# Substitutions in a minibinder against a Sel1 repeat protein

A methionine, set in a loop between a glycine and a proline, marked the middle of our site. It belonged to a Sel1 repeat family protein from Pseudomonadaceae, and facing it was a 90-residue minibinder. All the structures and binding effects that follow came from computation rather than measurement.

Here was the target: MKSSTLQIAFFILSLTATKSFAEDNKLFEQANAAIKSGNCDTGIQILSELSSRNVPGALINLGNIYATGSCGEPDFGRADSLYKAAATLDVPIGHYQYGLLHFGDQSYDQDYDLVFKHWSRAFNQGMPIHYELSILYYKGLGTSKNPEKAESLLIEASSLGDEHAITLLNSFYQDKDGPLYKPEQ

And here was the starting binder: GKEERIMEIILEVLPGAEELKEKVSRLTDENLEELLEKLEKYLQFYRSIKSFFHGVGDYEEMVEDFRKKFSWYVKAFLKERIEEIERRRR

Here is the predicted structure of the unmutated complex.
Amino acid sequence: MKSSTLQIAFFILSLTATKSFAEDNKLFEQANAAIKSGNCDTGIQILSELSSRNVPGALINLGNIYATGSCGEPDFGRADSLYKAAATLDVPIGHYQYGLLHFGDQSYDQDYDLVFKHWSRAFNQGMPIHYELSILYYKGLGTSKNPEKAESLLIEASSLGDEHAITLLNSFYQDKDGPLYKPEQ
Amino acid sequence: GKEERIMEIILEVLPGAEELKEKVSRLTDENLEELLEKLEKYLQFYRSIKSFFHGVGDYEEMVEDFRKKFSWYVKAFLKERIEEIERRRR
Repeated sequence: MKSSTLQIAFFILSLTATKSFAEDNKLFEQANAAIKSGNCDTGIQILSELSSRNVPGALINLGNIYATGSCGEPDFGRADSLYKAAATLDVPIGHYQYGLLHFGDQSYDQDYDLVFKHWSRAFNQGMPIHYELSILYYKGLGTSKNPEKAESLLIEASSLGDEHAITLLNSFYQDKDGPLYKPEQ
Repeated sequence: GKEERIMEIILEVLPGAEELKEKVSRLTDENLEELLEKLEKYLQFYRSIKSFFHGVGDYEEMVEDFRKKFSWYVKAFLKERIEEIERRRR
């Protein structure tokens, strides 16, 4: 096999991908501008077209519109499908938003196994969601209780300057009934 | 080597942070391995958001927030491990 032929094919594929991203980015900017100006019908139409081509930013932003109802009434079923598609593409923000939709007492369809699976994946991809993941470990949501792992995550988040993590860690240390209680701090 | 790869990652996320090179060179091989493992994950996330959302308003703020967190992590890691190395030498 000729080495130069493989190098040319790789280069051509790279150029094609760059052009496709540029076109999708322009449409994405147009959709976001339309939403910001209150022109939801136009924005949603463009985001829907981009979502049909699995453009990750469009899946996430259209999901956000349906999850919050920012362009009308919330539609959690559509938000769920869009976030799931982004997570299937293995996009860290997609994993995070998909888990978030299923998190907590007020969630659309609470599923802590799903939350732990997807938030762990986003975290392992480098997304700095130490605070959120620490809650799952501390309370045993979707995983066994592991207060030491929760503490470790919050200590790392503190080194990232996350003031909420500092506050939460201190609250764990002050909880006389909790597994991380520290009487002098 | 590990030192060179670490500085390569740091400079991609934090252009102009060459002053950290001296501190990175003072780490043990174990510290270098630990730091590199974490930085490779952080780089993966950084490139992910830059690749799909470059130049888009709200995501520009996400990139800058990540750079701030990344900078704090690296500086804290270096400070803690260098202090530990100095303690062990005494």

The binder met the target with helix 3, helix 4 and the loop between them. Helix 3 ran from target E156, across that methionine, M127, and on to target P56 and F28. Helix 4 came back toward target L160. Each round made one substitution in the parent, meaning the best design up to that point.

Round 1. Following W72->N, predicted affinity for the target rose far above that of the parent. The tryptophan, on binder helix 4, had rested against target L160 and G161. Asparagine stayed against L160 and added a hydrogen bond to its backbone, which may explain the gain, even though binder Y59 lost its hydrogen bond to target N61. This variant became the parent.

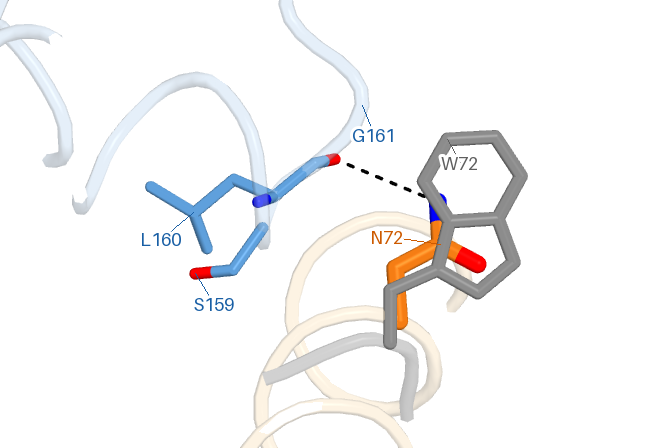
W72->N beside target S159, L160 and G161, with the old side chain in gray, the new one in orange and target residues in blue. Each close-up shows one of several predicted models, with close polar atoms joined by dashes; the description keeps to bonds found in a majority of the models.

Round 2. In simulations of the complex, the F45->S variant was predicted to bind less favorably than the parent. From helix 3, the phenylalanine had reached target P92, I93, G126, M127 and P128. Serine hydrogen-bonded to the backbone of target Q125 and M127 but packed against only G126 and M127. The binder shifted, making some new contacts while losing others, including the hydrogen bond from its Y42 to target E156. Apparently the new polar bonds could not replace a buried ring.

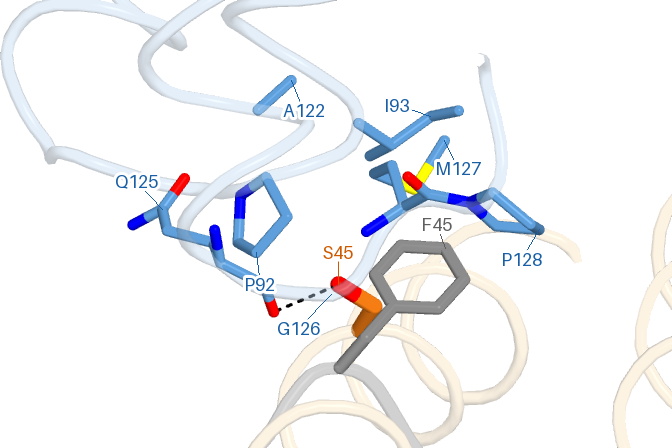
F45->S among target P92, I93 and Q125 through P128.

Round 3. Versus the parent, H54->A was predicted to bind about equally well. This histidine in the binder loop had only grazed target N25, and alanine only grazed target E29, so there seemed little to lose. Binder Y59 regained its hydrogen bond to target N61 without evident benefit, and H54 stayed.

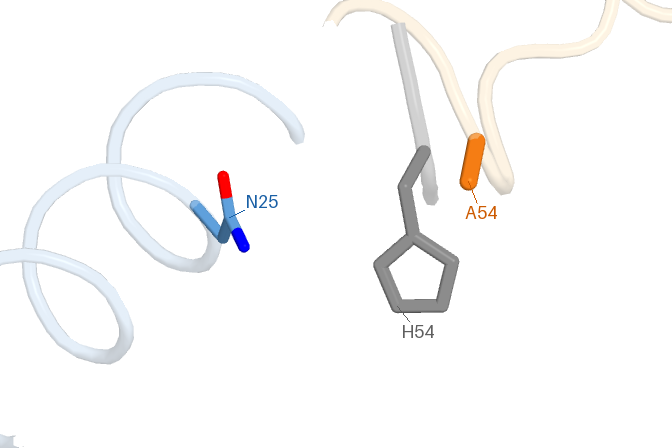
H54->A near target N25.

Round 4. With Q44->R, computed affinity fell below the parent's. The glutamine on helix 3 had lain against target Q125, whereas arginine made a hydrogen bond to the backbone of target N124. Pinning down a long, charged side chain may have cost more than that bond returned, though the contacts alone did not settle the matter.

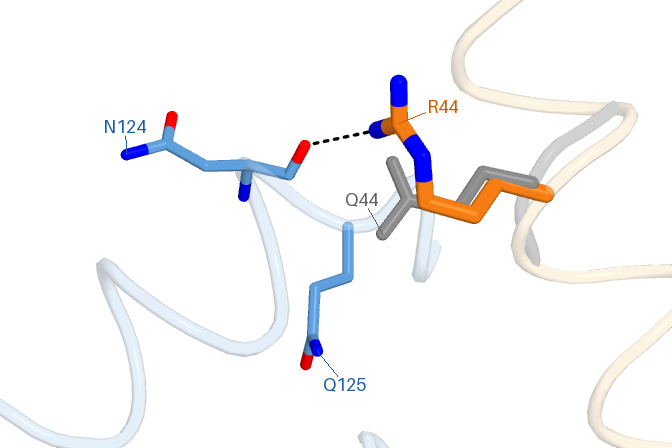
Q44->R with target N124 and Q125.

Round 5. The M62->Q variant was computed to bind less favorably than the parent. Both side chains, on helix 4, made only marginal contact with target I93, while binder F52 picked up contacts with target G57 and I60. None of this clearly explained the loss. Perhaps a polar amide was less suited than methionine to the neighborhood of an isoleucine.

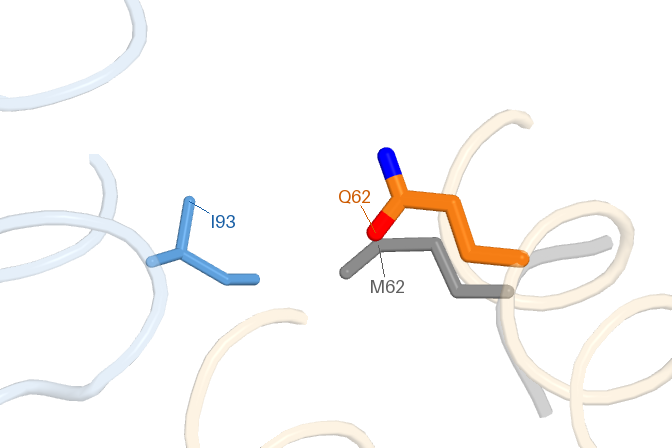
M62->Q next to target I93.

Round 6. Compared with the parent, N72->D was expected to bind worse. Asparagine had packed against target L160 and hydrogen-bonded to its backbone, but aspartate merely brushed target S159, L160 and G161. These two side chains have nearly the same shape, yet only the amide can donate a hydrogen bond to a backbone carbonyl. That was the likely difference, and N72 remained.

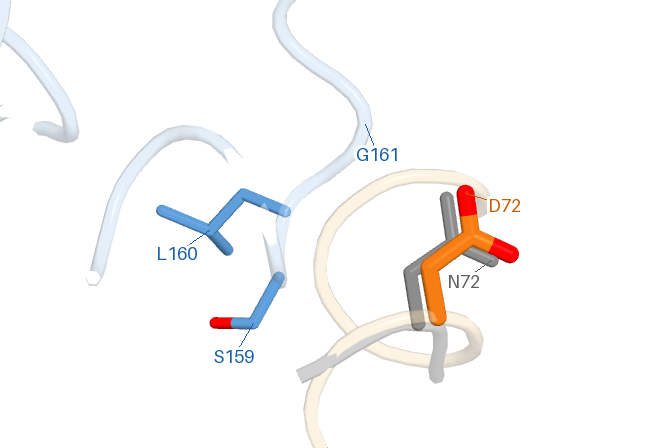
N72->D alongside target S159, L160 and G161.

Round 7. After F52->N, predicted affinity increased over the parent's. The phenylalanine, late in helix 3, had touched target P56 and V91, and asparagine kept only P56. A lost contact was no obvious reason for a gain, although a smaller, polar residue may have sat more comfortably at this part of the interface. N52 was carried forward in the new parent.

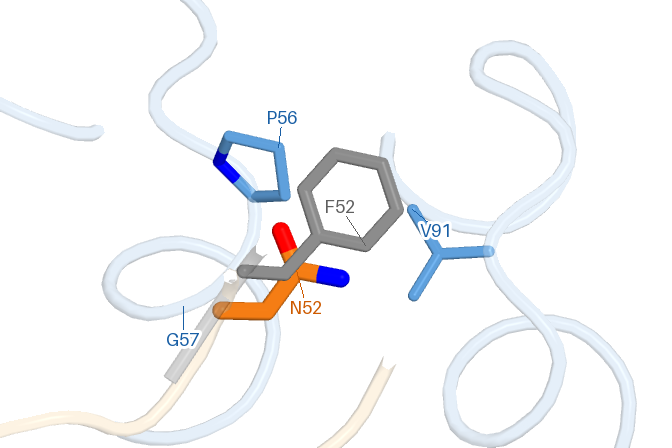
F52->N with target P56, G57 and V91.

Round 8. In simulation, the V56->S variant was predicted to bind more favorably than the parent. Valine and serine both leaned on target F28 from the binder loop, and the only other difference was that binder H54 left target N25. The contacts thus offered no clear cause. Serine, being polar and unbranched, may have let the loop settle more easily. The parent now carried N52, S56 and N72.

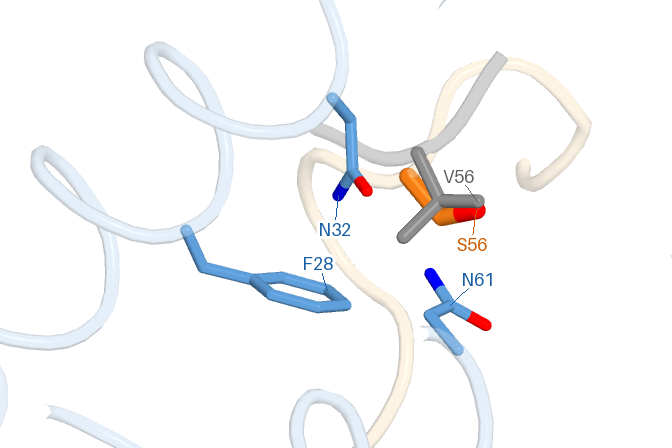
V56->S near target F28, N32 and N61.

Round 9. Against that parent, G55->K was computed to bind worse. The backbone of this loop glycine had formed a hydrogen bond with target N32. Lysine lost it and lay against target E29 instead, without forming a salt bridge. Glycine can adopt backbone angles that other residues resist, and the bond to N32 plausibly depended on that freedom.

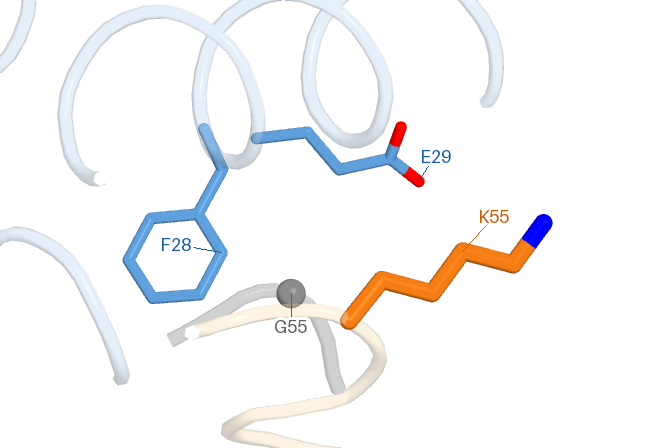
G55->K beside target F28 and E29.

Round 10. Following Q44->A, modelled affinity held at about the parent's level. Alanine scarcely reached target Q125, where glutamine had packed, and the backbone hydrogen bond between binder F45 and that same target residue disappeared. Neither contact therefore seemed essential, which suggested that the earlier penalty at position 44 came from arginine itself. The parent kept Q44.

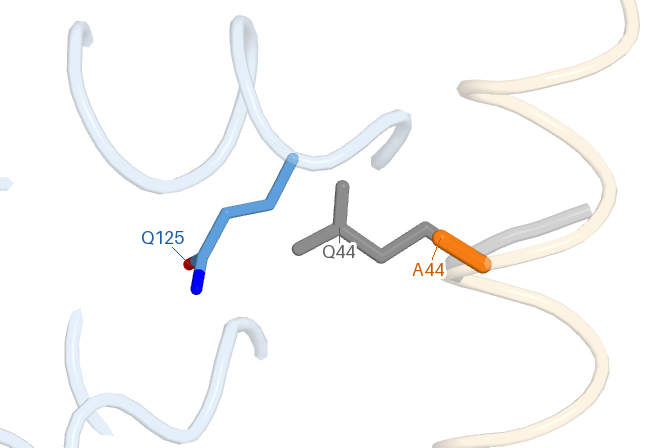
Q44->A next to target Q125.

Round 11. The F45->D variant was predicted to bind far less favorably than the parent. Phenylalanine had spanned target P92, I93 and the loop from G126 to P128. With aspartate, the binder could not be placed reliably, so there were no new contacts to read. Presumably a short, charged side chain both left this nonpolar patch uncovered and resisted burial against it.

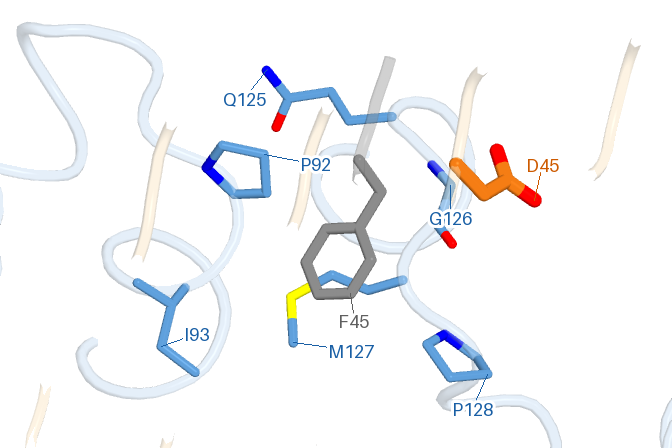
F45->D with target P92, I93 and Q125 through P128.

Round 12. Relative to the parent, K38->R was predicted to bind about as well. The lysine on helix 3 had formed a salt bridge with target E156, and arginine preserved it while adding some packing against the same glutamate. Either positive side chain appeared to serve, and K38 was retained.

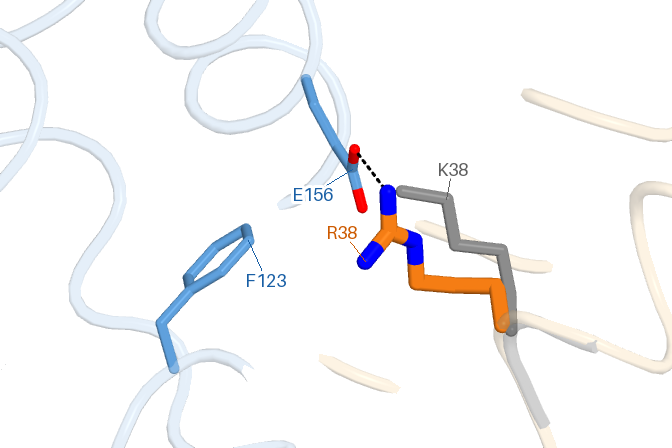
K38->R near target F123 and E156.

Round 13. With F45->L, computed affinity dropped far below the parent's. The ring's contacts around target P92 and M127 gave way to a complex too uncertain to interpret. Leucine is hydrophobic too, so greasiness alone seemed insufficient, and the reach and flat face of the ring probably mattered. Serine had suffered less, albeit in an earlier parent, perhaps because it could hydrogen-bond to the target backbone.

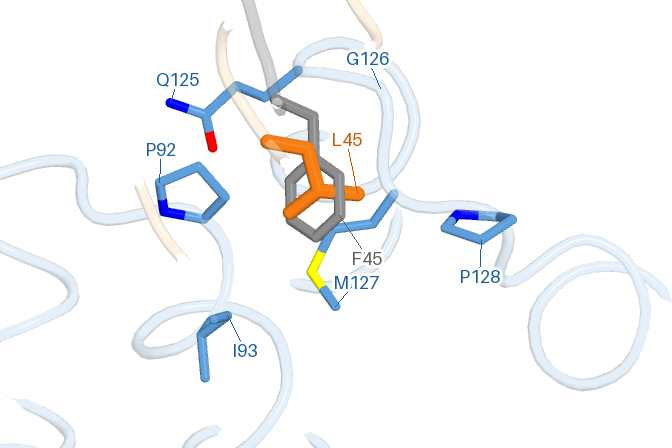
F45->L amid target P92, I93, G126, M127 and P128.

Round 14. In complex with the target, the K41->R variant was modelled to bind about as favorably as the parent. The lysine on helix 3 had skimmed target N124, Q125 and G126. Arginine settled against N124, while binder A76 lost its contact with target S159. These changes may have offset each other or simply mattered little, and the parent was unchanged.

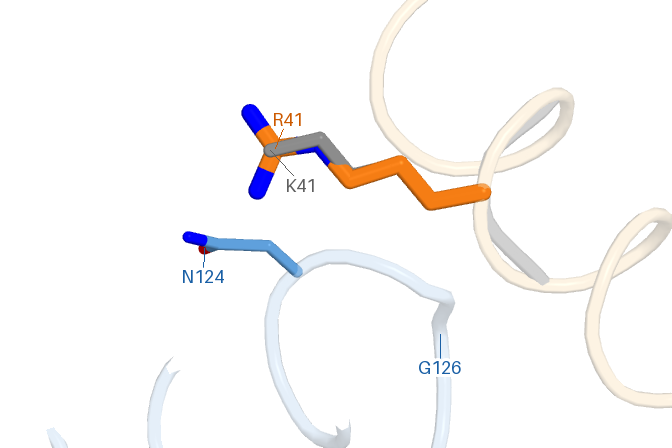
K41->R beside target N124 and G126.

Round 15. Versus the parent, S56->L was expected to bind worse. Leucine kept serine's contact with target F28 and added one with target N61, so touching more of the target did not help. Valine and leucine had now both trailed serine, suggesting that this loop position preferred something small and polar despite its aromatic neighbor.

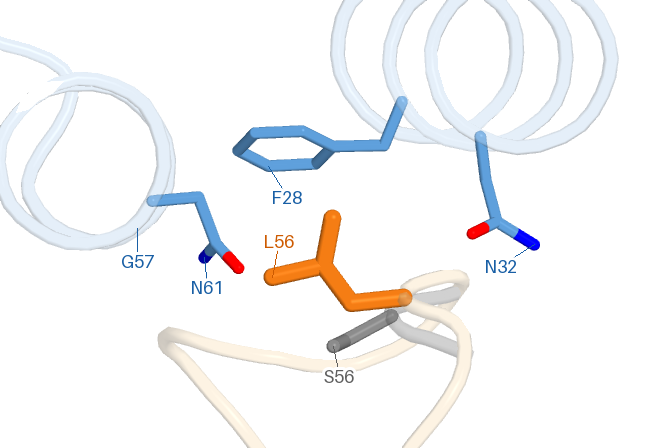
S56->L with target F28, N32, G57 and N61.

Round 16. After F45->Y, predicted affinity stayed close to the parent's. Tyrosine reproduced the packing against target P92, I93, G126, M127 and P128, along with the backbone hydrogen bond to target Q125. This supported the idea that the aromatic ring was what counted, with the hydroxyl merely tolerated. F45 stayed in place.

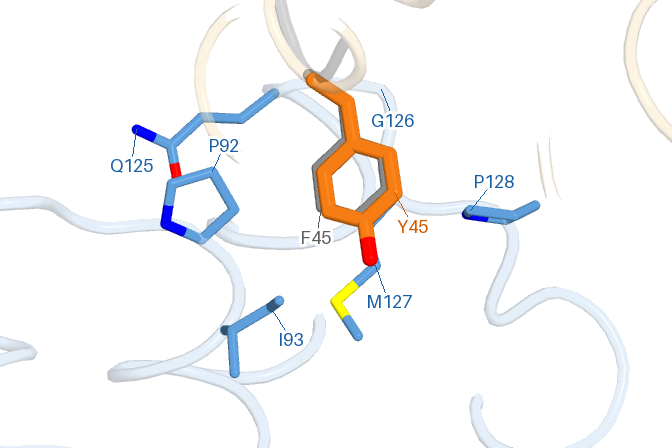
F45->Y among target P92, I93 and Q125 through P128.

Round 17. In simulation, the H54->R variant was computed to bind about as favorably as the parent. Histidine made only glancing contact with target F28, and arginine did likewise with target F28 and E29, forming no salt bridge. Together with the alanine result, this suggested that the side chain at binder position 54 contributed little, and the substitution was not kept.

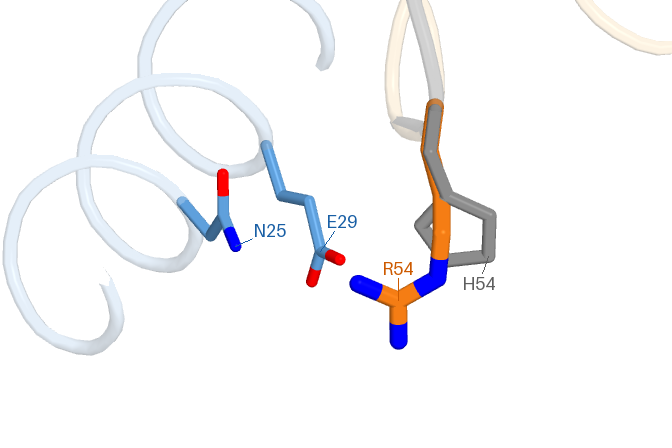
H54->R near target N25 and E29.

The best design overall emerged from round 8. It combined W72->N, F52->N and V56->S, and it was predicted to bind far better than the starting binder, with a confidently modelled interface.

Its sequence was: GKEERIMEIILEVLPGAEELKEKVSRLTDENLEELLEKLEKYLQFYRSIKSNFHGSGDYEEMVEDFRKKFSNYVKAFLKERIEEIERRRR

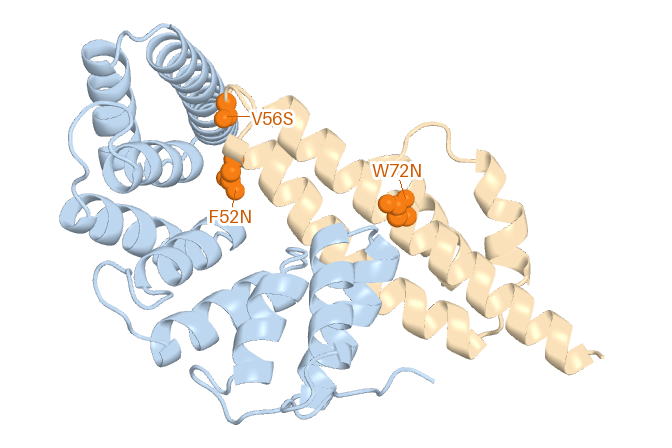
The whole final complex, with the target in pale blue, the binder in pale orange and the side chains changed by F52->N, V56->S and W72->N as orange spheres.

So what did this target want from a binder? Above all, the predictions favored an aromatic ring, phenylalanine or tyrosine, at binder position 45, covering target P92, I93 and the loop around M127. At binder position 72 they favored asparagine, hydrogen-bonded to the backbone of target L160. Toward the other end of the site, they preferred modest polar residues, with asparagine at 52 against target P56 and serine at 56 against target F28. Glycine at 55 offered its backbone to target N32.

Around these, lysine or arginine at binder position 38 paired with target E156, while positions 41 and 54 tolerated what was tried. Binder Y42, F53, F66 and Y73 supplied further aromatic packing, although no substitution tested their importance.

The predictions argued most strongly against aspartate or leucine at binder position 45. They also disfavored serine there, aspartate at 72, arginine at 44, lysine at 55, glutamine at 62 and branched hydrophobic residues at 56. Large rings at 52 and 72 both lost out to asparagine, so the favored binder kept its aromatic bulk over the target's central nonpolar patch and used smaller, neutral polar side chains at these flanking positions.